Mutational analysis of a nanobody designed against an EthD domain-containing protein

The target was an EthD domain-containing protein from Chloroflexota: MIRVIVAYPHESGKKFDWDYYLNTHGPLVNQHLGNRGLVKIEVDKGISAADPSQAAPFVAIAYLTFNTVEEVHKGFKAAGREIMGDIPNFTDIKPTISISEIV

The starting nanobody, numbered sequentially along its chain, was: EVQLQASGGGFVQPGGSLRLSCAASGSPISKIAVGWFRQAPGKEREFVSAISGGGRNISYYADSVKGRFTISRDNSKNTVYLQMNSLRAEDTATYYCAPPFVVGLRGGYDYWGQGTQVTVSS

This is the structural model for those sequences.
Amino acid sequence: MIRVIVAYPHESGKKFDWDYYLNTHGPLVNQHLGNRGLVKIEVDKGISAADPSQAAPFVAIAYLTFNTVEEVHKGFKAAGREIMGDIPNFTDIKPTISISEIV
Amino acid sequence: EVQLQASGGGFVQPGGSLRLSCAASGSPISKIAVGWFRQAPGKEREFVSAISGGGRNISYYADSVKGRFTISRDNSKNTVYLQMNSLRAEDTATYYCAPPFVVGLRGGYDYWGQGTQVTVSS
Repeated sequence: MIRVIVAYPHESGKKFDWDYYLNTHGPLVNQHLGNRGLVKIEVDKGISAADPSQAAPFVAIAYLTFNTVEEVHKGFKAAGREIMGDIPNFTDIKPTISISEIV
Repeated sequence: EVQLQASGGGFVQPGGSLRLSCAASGSPISKIAVGWFRQAPGKEREFVSAISGGGRNISYYADSVKGRFTISRDNSKNTVYLQMNSLRAEDTATYYCAPPFVVGLRGGYDYWGQGTQVTVSS
């Protein structure tokens, strides 16, 4: 199985609208990817760095699970513009994206 | 913590209609997005429809159901509905309602619930 990480780095002065993210962006992602190999999405909200007095390195991390890397590439080709185009509606943070095999 | 319960499934002939209900408890349905998913035997679970939360009232549909299914929310009944018209044999599945993002489920807990069966057959 394949895991895609979409991580939003913590940057001072930048914002992240959790209500929009979960309740508008989430349905949009499911509309585009939910029949293109997406198995599940999980989201974590940053608490802190390893030092609890320091901000978490990421405000949010989304974990998208797919069956195959081919499905990831086809999904992003088909819907990537629409999904990425929605990001300014909830954050001015540029996400870091990684595609990995689950071992 | 919000709890969602799907109901309203049944047996229907091709071309018929059913309305599914997703009743919420523990939180107002207006605050959260709600999605409908379905799984036929031996197939992967697939997205059907969703409605946004937080007062935006945006509806989302899989291509296979556009024009036939309508999602709506009744805040006074704390319930999301899926009106399914022009049903076809390929719509036969167990239907589940759940938030579109799976948030904070540690250890692989299955939050999909029991679902409600829709059977479309002559």

All structures and binding effects described here were predicted by computation rather than measured in the laboratory.

Predicted engagement of the target by the I58H variant waned relative to the starting nanobody, which served as the parent sequence. Ile58, in binder CDR2, had only grazed target Thr24, and histidine made no lasting contact. Nearby, binder Arg56 lost its packing against Thr24, and binder Tyr60 lost its hydrogen bond to the Thr24 backbone. These losses may have outweighed new packing by binder Ala50 and Phe101 against target Pro27 and His25, respectively. The mutation was discarded.

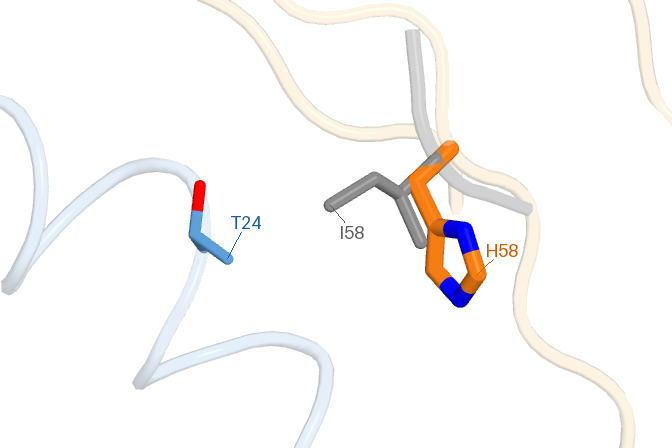
The I58H site is shown with target Thr24, with the old side chain in gray, the new one in orange and the target residue in blue. Dashes in these pictures mark polar contacts in a single prediction; the description keeps to bonds found in a majority of the models.

In the calculations, R106N appeared to be neutral for binding. Arg106, in binder CDR3, had formed a salt bridge with target Asp44, whereas the shorter, uncharged asparagine found no stable partner. The bridge therefore seemed to contribute little, and the parent sequence was retained.

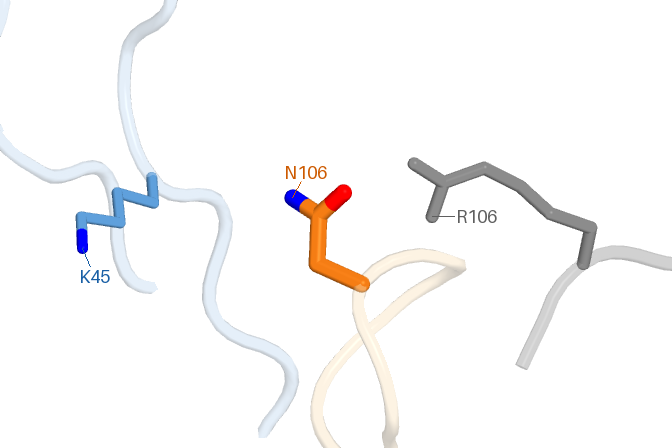
The R106N site is shown with target Lys45, with the old binder superimposed on the new pose.

With R106K, the binder was predicted to grip the target about as well as before. Lysine preserved the positive charge but did not maintain the salt bridge to target Asp44, again suggesting that this interaction was dispensable. The mutation was not adopted.

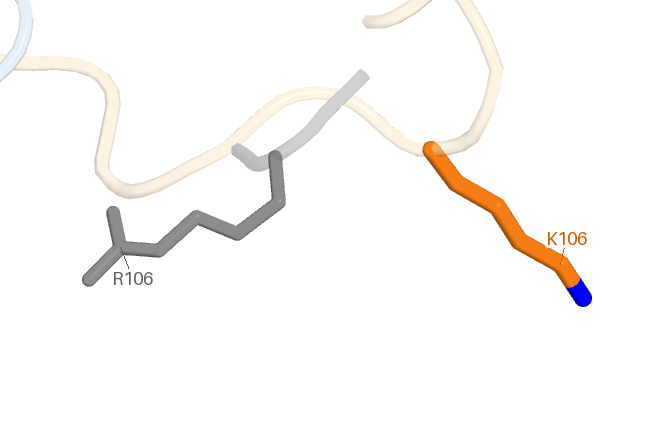
The R106K site is shown with the old binder laid over the new pose and no target residue near enough to draw.

Modelled engagement of the target by the I32L variant weakened. At this position in binder CDR1, isoleucine and leucine both lay at the margin of contact with target Asn23, so the contacts did not explain the decline. Ile32 was kept.

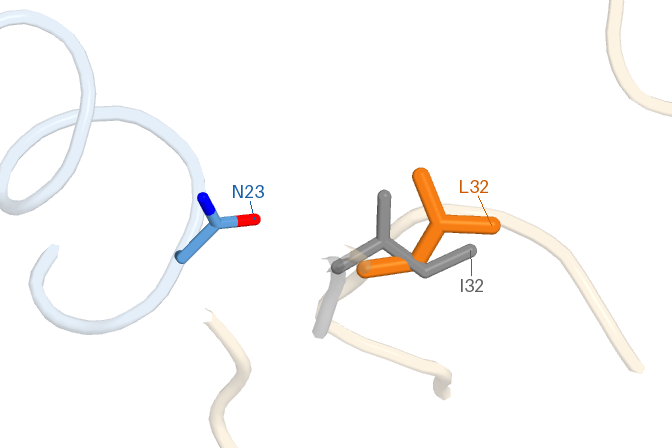
The I32L site is shown with target Asn23.

According to the predictions, S52A appeared to boost binding. Ser52, in binder CDR2, had lightly brushed target Asn23 and Thr24, and alanine did the same. Removing a hydroxyl can lower the cost of burying a side chain, but no change in contacts accounted for the gain. This variant became the parent sequence.

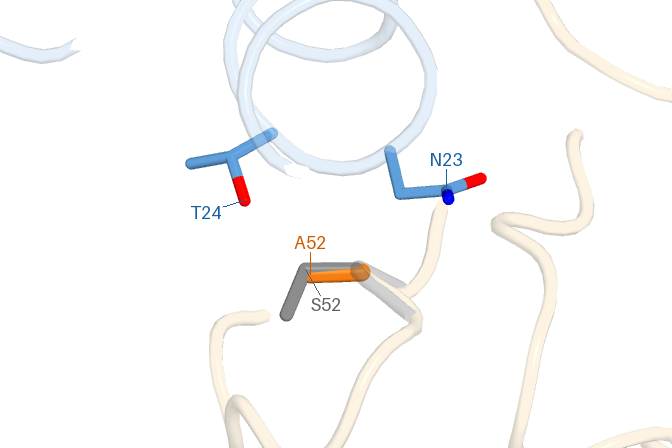
The S52A site is shown with target Asn23 and Thr24.

With F101V, the binder was predicted to grip the target better. Phe101, in binder CDR3, had rested against target Tyr21, Leu22 and Gly26 on a helix and Ile41 and Val43 on a strand. Valine retained all of these except Tyr21, while neighboring binder Val102 lost its packing against target Glu42. Improvement despite reduced contact suggested that a compact hydrophobic side chain fitted between helix and strand more comfortably than an aromatic ring. F101V joined S52A in the parent sequence.

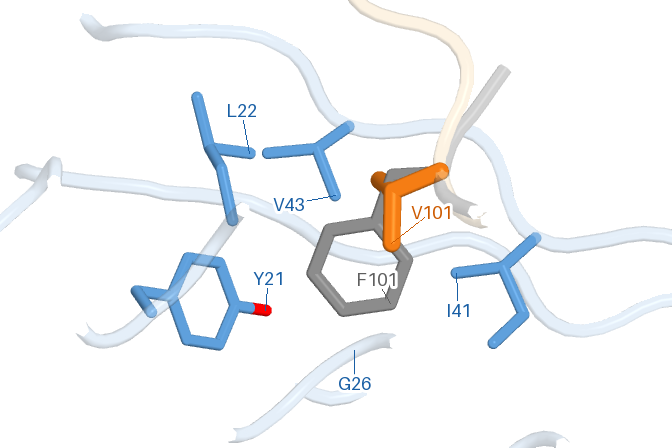
The F101V site is shown with target Tyr21, Leu22, Gly26, Ile41 and Val43.

Computed engagement of the target by the R56S variant fell sharply. Arg56, in binder CDR2, had formed a salt bridge with target Asp19 and lain against Tyr20 and Thr24, and serine sustained none of these contacts. This patch appeared to suit a long side chain able to pack along the helix while delivering a positive charge to the aspartate. The mutation was discarded.

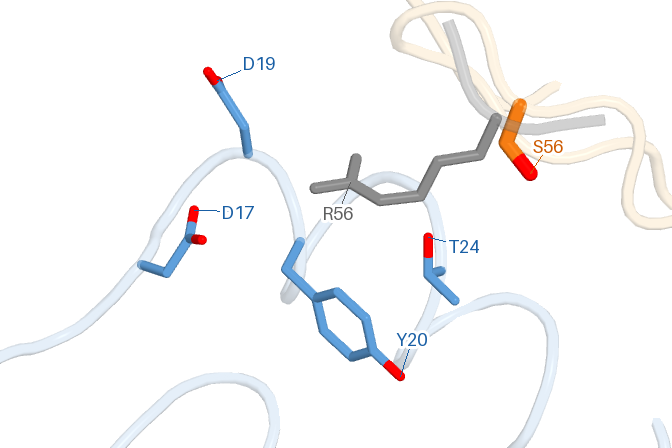
The R56S site is shown with target Asp17, Asp19, Tyr20 and Thr24.

In the calculations, P100I appeared to compromise binding severely. Pro100, in binder CDR3, had packed against target Pro27 and made a backbone hydrogen bond to Asn30. Isoleucine contacted target Gly26, Pro27 and Asn30 but lacked that bond. In addition, binder Lys31 and Gly53 lost their backbone hydrogen bonds to target Asn23, and binder Arg56 no longer rested against target Thr24. The larger, branched residue may thus have disturbed how all three binding loops sat on the helix. Pro100 was retained.

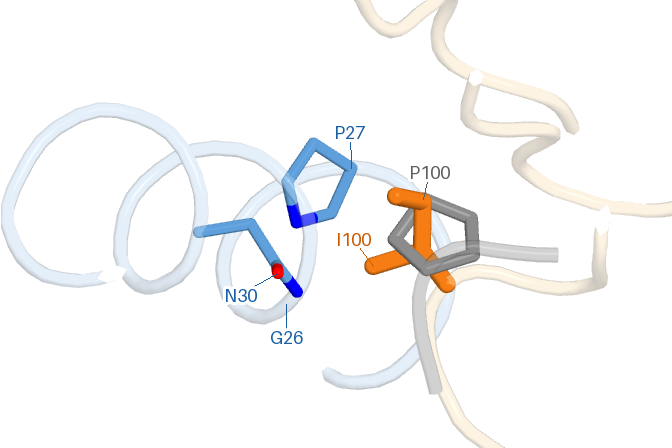
The P100I site is shown with target Gly26, Pro27 and Asn30.

With G53L, the modelled grip on the target was far worse. Gly53, in binder CDR2, had shared a main-chain hydrogen bond with target Asn23. Leucine kept it, packed against Asn23 and added a backbone hydrogen bond to target Thr24, while binder Ala52 gained contact with target Pro27. However, binder Arg56 lost its salt bridge to target Asp19 and its packing against Tyr20 and Thr24. The added bulk probably displaced the arginine at a cost that the new contacts could not repay. The parent sequence was unchanged.

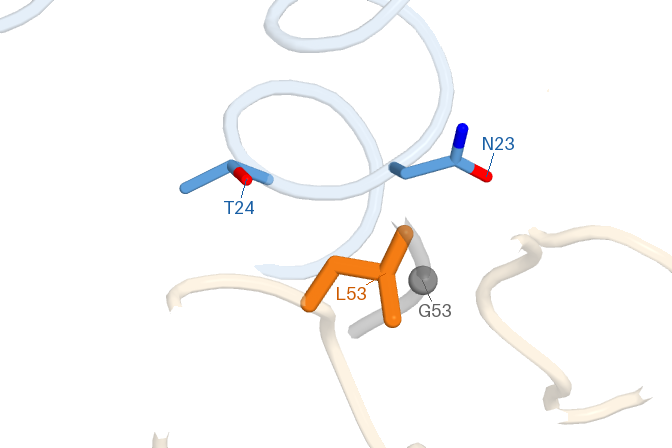
The G53L site is shown with target Asn23 and Thr24.

Predicted engagement of the target by the S59Q variant persisted essentially unchanged. Both serine and glutamine at this binder CDR2 position only skimmed target Gln31, consistent with a peripheral site that tolerated either polar residue. The mutation was not carried forward.

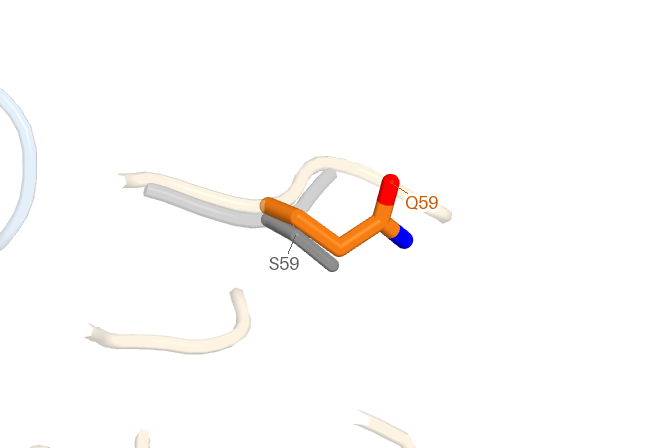
The S59Q site is shown with no target residue close enough to draw.

According to the predictions, G54K/L105W appeared to compromise binding greatly. In binder CDR2, Gly54 had scarcely reached target Asp19, whereas lysine packed against Asp19 and Asn23 without forming a salt bridge. In CDR3, replacing Leu105 with tryptophan exchanged a glancing contact with target Glu42 for one with Asp44. Binder Gly53 gained a backbone hydrogen bond to target Asn23, and binder Val102 regained contact with target Glu42.

In CDR1, however, Lys31 lost its backbone hydrogen bond to target Asn23, and Ala33 lost its packing against target Asn23 and Pro27. Loosening of this loop was a plausible cause of the decline, although neither mutation was tested alone. Both were discarded.

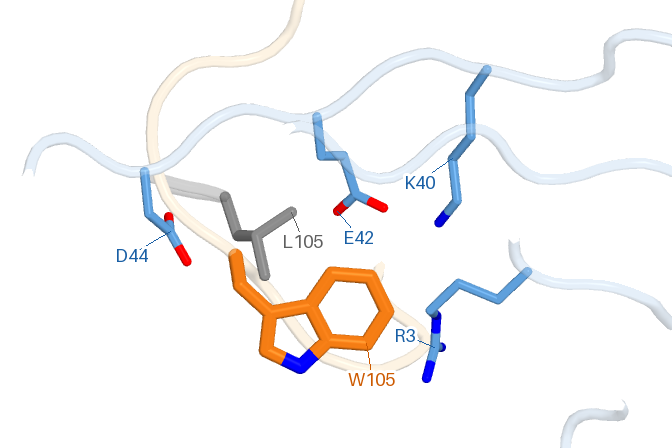
The L105W site is shown with target Arg3, Lys40, Glu42 and Asp44.

With V103T/G107R, the binder was predicted to grip the target more firmly. Both mutations lay in binder CDR3. Thr103, similar in shape to valine, preserved the packing against target Leu22. Gly107 had made no persistent contact, whereas arginine formed salt bridges with target Glu42 and Asp44 and lay against Glu42 and Tyr63. Binder Val102 also regained its packing against Glu42, while binder Gly104 lost a main-chain hydrogen bond with target Val43. Placing a positive charge over the acidic strand was the likeliest source of the gain, but the two mutations were not separated. Both entered the parent sequence.

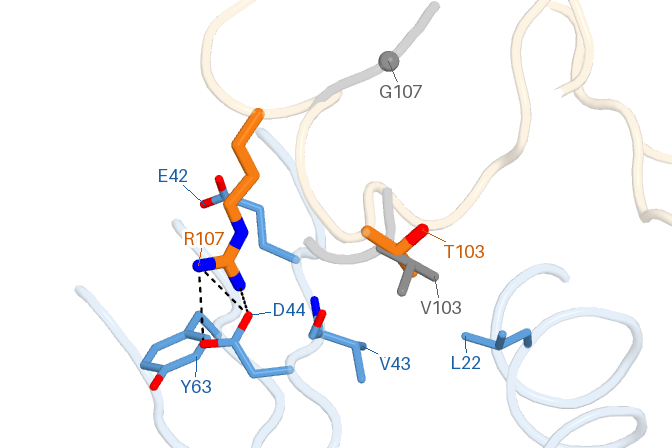
The V103T/G107R sites are shown with target Leu22, Glu42, Val43, Asp44 and Tyr63, with the old binder superimposed on the new pose.

Modelled engagement of the target by the R56G variant waned markedly. Removing the side chain of binder Arg56 abolished the salt bridge to target Asp19 and the packing against Tyr20 and Thr24. The result echoed R56S and suggested that the new CDR3 contacts could not substitute for this CDR2 anchor. Arg56 was kept.

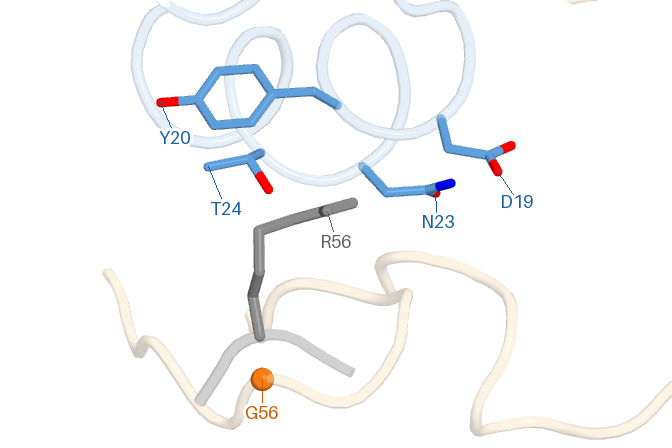
The R56G site is shown with target Asp19, Tyr20, Asn23 and Thr24.

In the calculations, P100G/R107V appeared to weaken binding severely. Glycine at binder position 100 lost proline's packing against target Pro27 and its backbone hydrogen bond to Asn30. Valine at position 107 kept none of arginine's interactions with target Glu42, Asp44 and Tyr63. Binder Phe37 also parted from target Asn30, and binder Val101 from target Gly26 and Ile41. Together with P100I, this was consistent with the rigid proline ring holding CDR3 in a suitable shape, although the loss of Arg107 prevented a firm attribution. Neither mutation was retained.

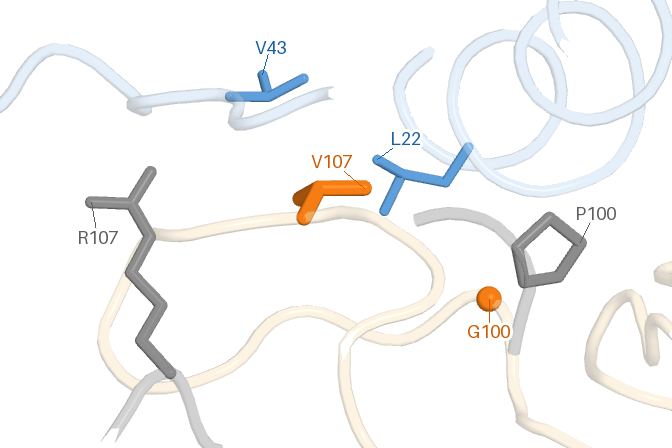
The P100G/R107V sites are shown with target Leu22 and Val43, with the old binder laid over the new pose.

With R56Q/R107N, the computed grip on the target was worse. Binder Gln56 still packed against target Thr24 but lost the contact with Tyr20 and the salt bridge to Asp19. Binder Asn107 had no stable contact where arginine had engaged target Glu42, Asp44 and Tyr63. Neutral amides thus seemed poor replacements for the pair of arginines facing acidic residues, though the share of each was unresolved. The parent sequence was retained.

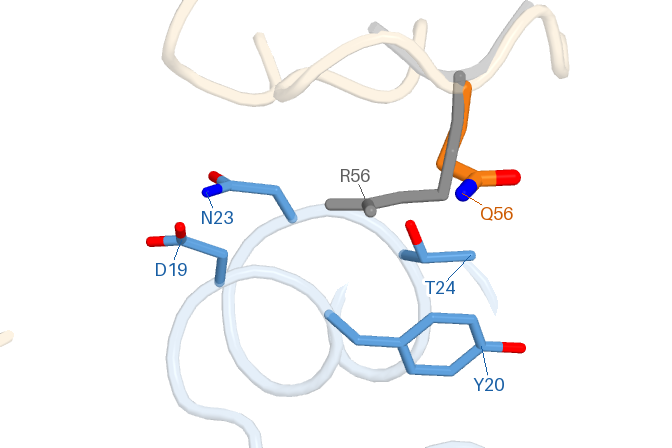
The R56Q site is shown with target Asp19, Tyr20, Asn23 and Thr24.

Predicted engagement of the target by the G54V/V101W variant dropped steeply. Binder Val54 pressed against target Asp19 and Asn23, where glycine had only grazed Asp19. Binder Trp101 kept valine's contacts with target Leu22, Gly26, Ile41 and Val43, reached Tyr21 and hydrogen-bonded to the Leu22 backbone. Meanwhile, binder Arg56 lost its salt bridge to target Asp19. Crowding of the aspartate by Val54, excess bulk at position 101, or both could have been responsible. Both mutations were discarded.

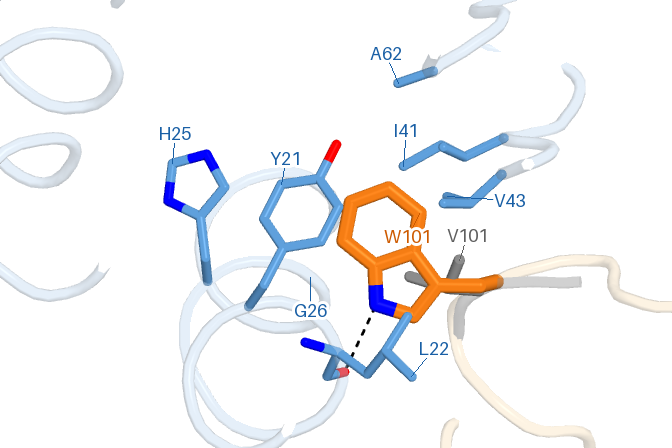
The V101W site is shown with target Tyr21, Leu22, His25, Gly26, Ile41, Val43 and Ala62.

The best design overall carried S52A/F101V/V103T/G107R and was predicted to bind far better than the starting nanobody, with a confidently modelled interface. Its sequence was: EVQLQASGGGFVQPGGSLRLSCAASGSPISKIAVGWFRQAPGKEREFVSAIAGGGRNISYYADSVKGRFTISRDNSKNTVYLQMNSLRAEDTATYYCAPPVVTGLRRGYDYWGQGTQVTVSS

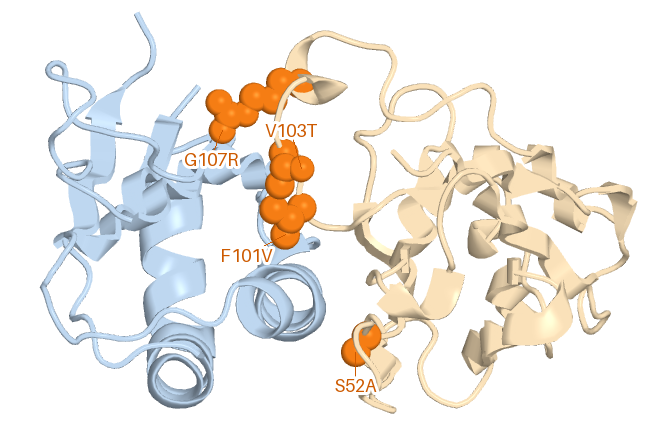
The final complex is shown with the target in pale blue, the binder in pale orange and the side chains that differ from the start as orange spheres.

Taken together, the predictions favored a binder that covered the target's helical face from Asp19 to Gly34 and paired with its strand from Ile41 to Asp44. In the final design, the backbones of binder Lys31, Ala33 and Gly53 hydrogen-bonded to target Asn23, and binder Val102 made main-chain hydrogen bonds with target Ile41 and Val43. The framework aromatics Phe37, Phe47 and Tyr60 covered the target from Pro27 to Gly34, while binder Glu44, Glu46 and Tyr61 hydrogen-bonded to target Asn67, Asn35 and Gln31, respectively. Of these binder positions, only 53 was varied, so the preferences of the others remained untested.

The clearest predicted side-chain preferences were for arginine at binder position 56, facing target Asp19, and proline at 100, against target Pro27. Compact valine was favored over phenylalanine at 101, alanine over serine at 52, and isoleucine at 32 and 58 over the replacements tried. Arginine at 107, facing target Glu42 and Asp44, was favored in combination with threonine at 103, whereas positions 59 and 106 tolerated the polar substitutions tested. The predictions argued against shortening Arg56, replacing Pro100 or adding bulk at Gly53 and, less certainly, Gly54. They favored preserving the charged anchors and backbone hydrogen bonds over gaining extra packing at their expense.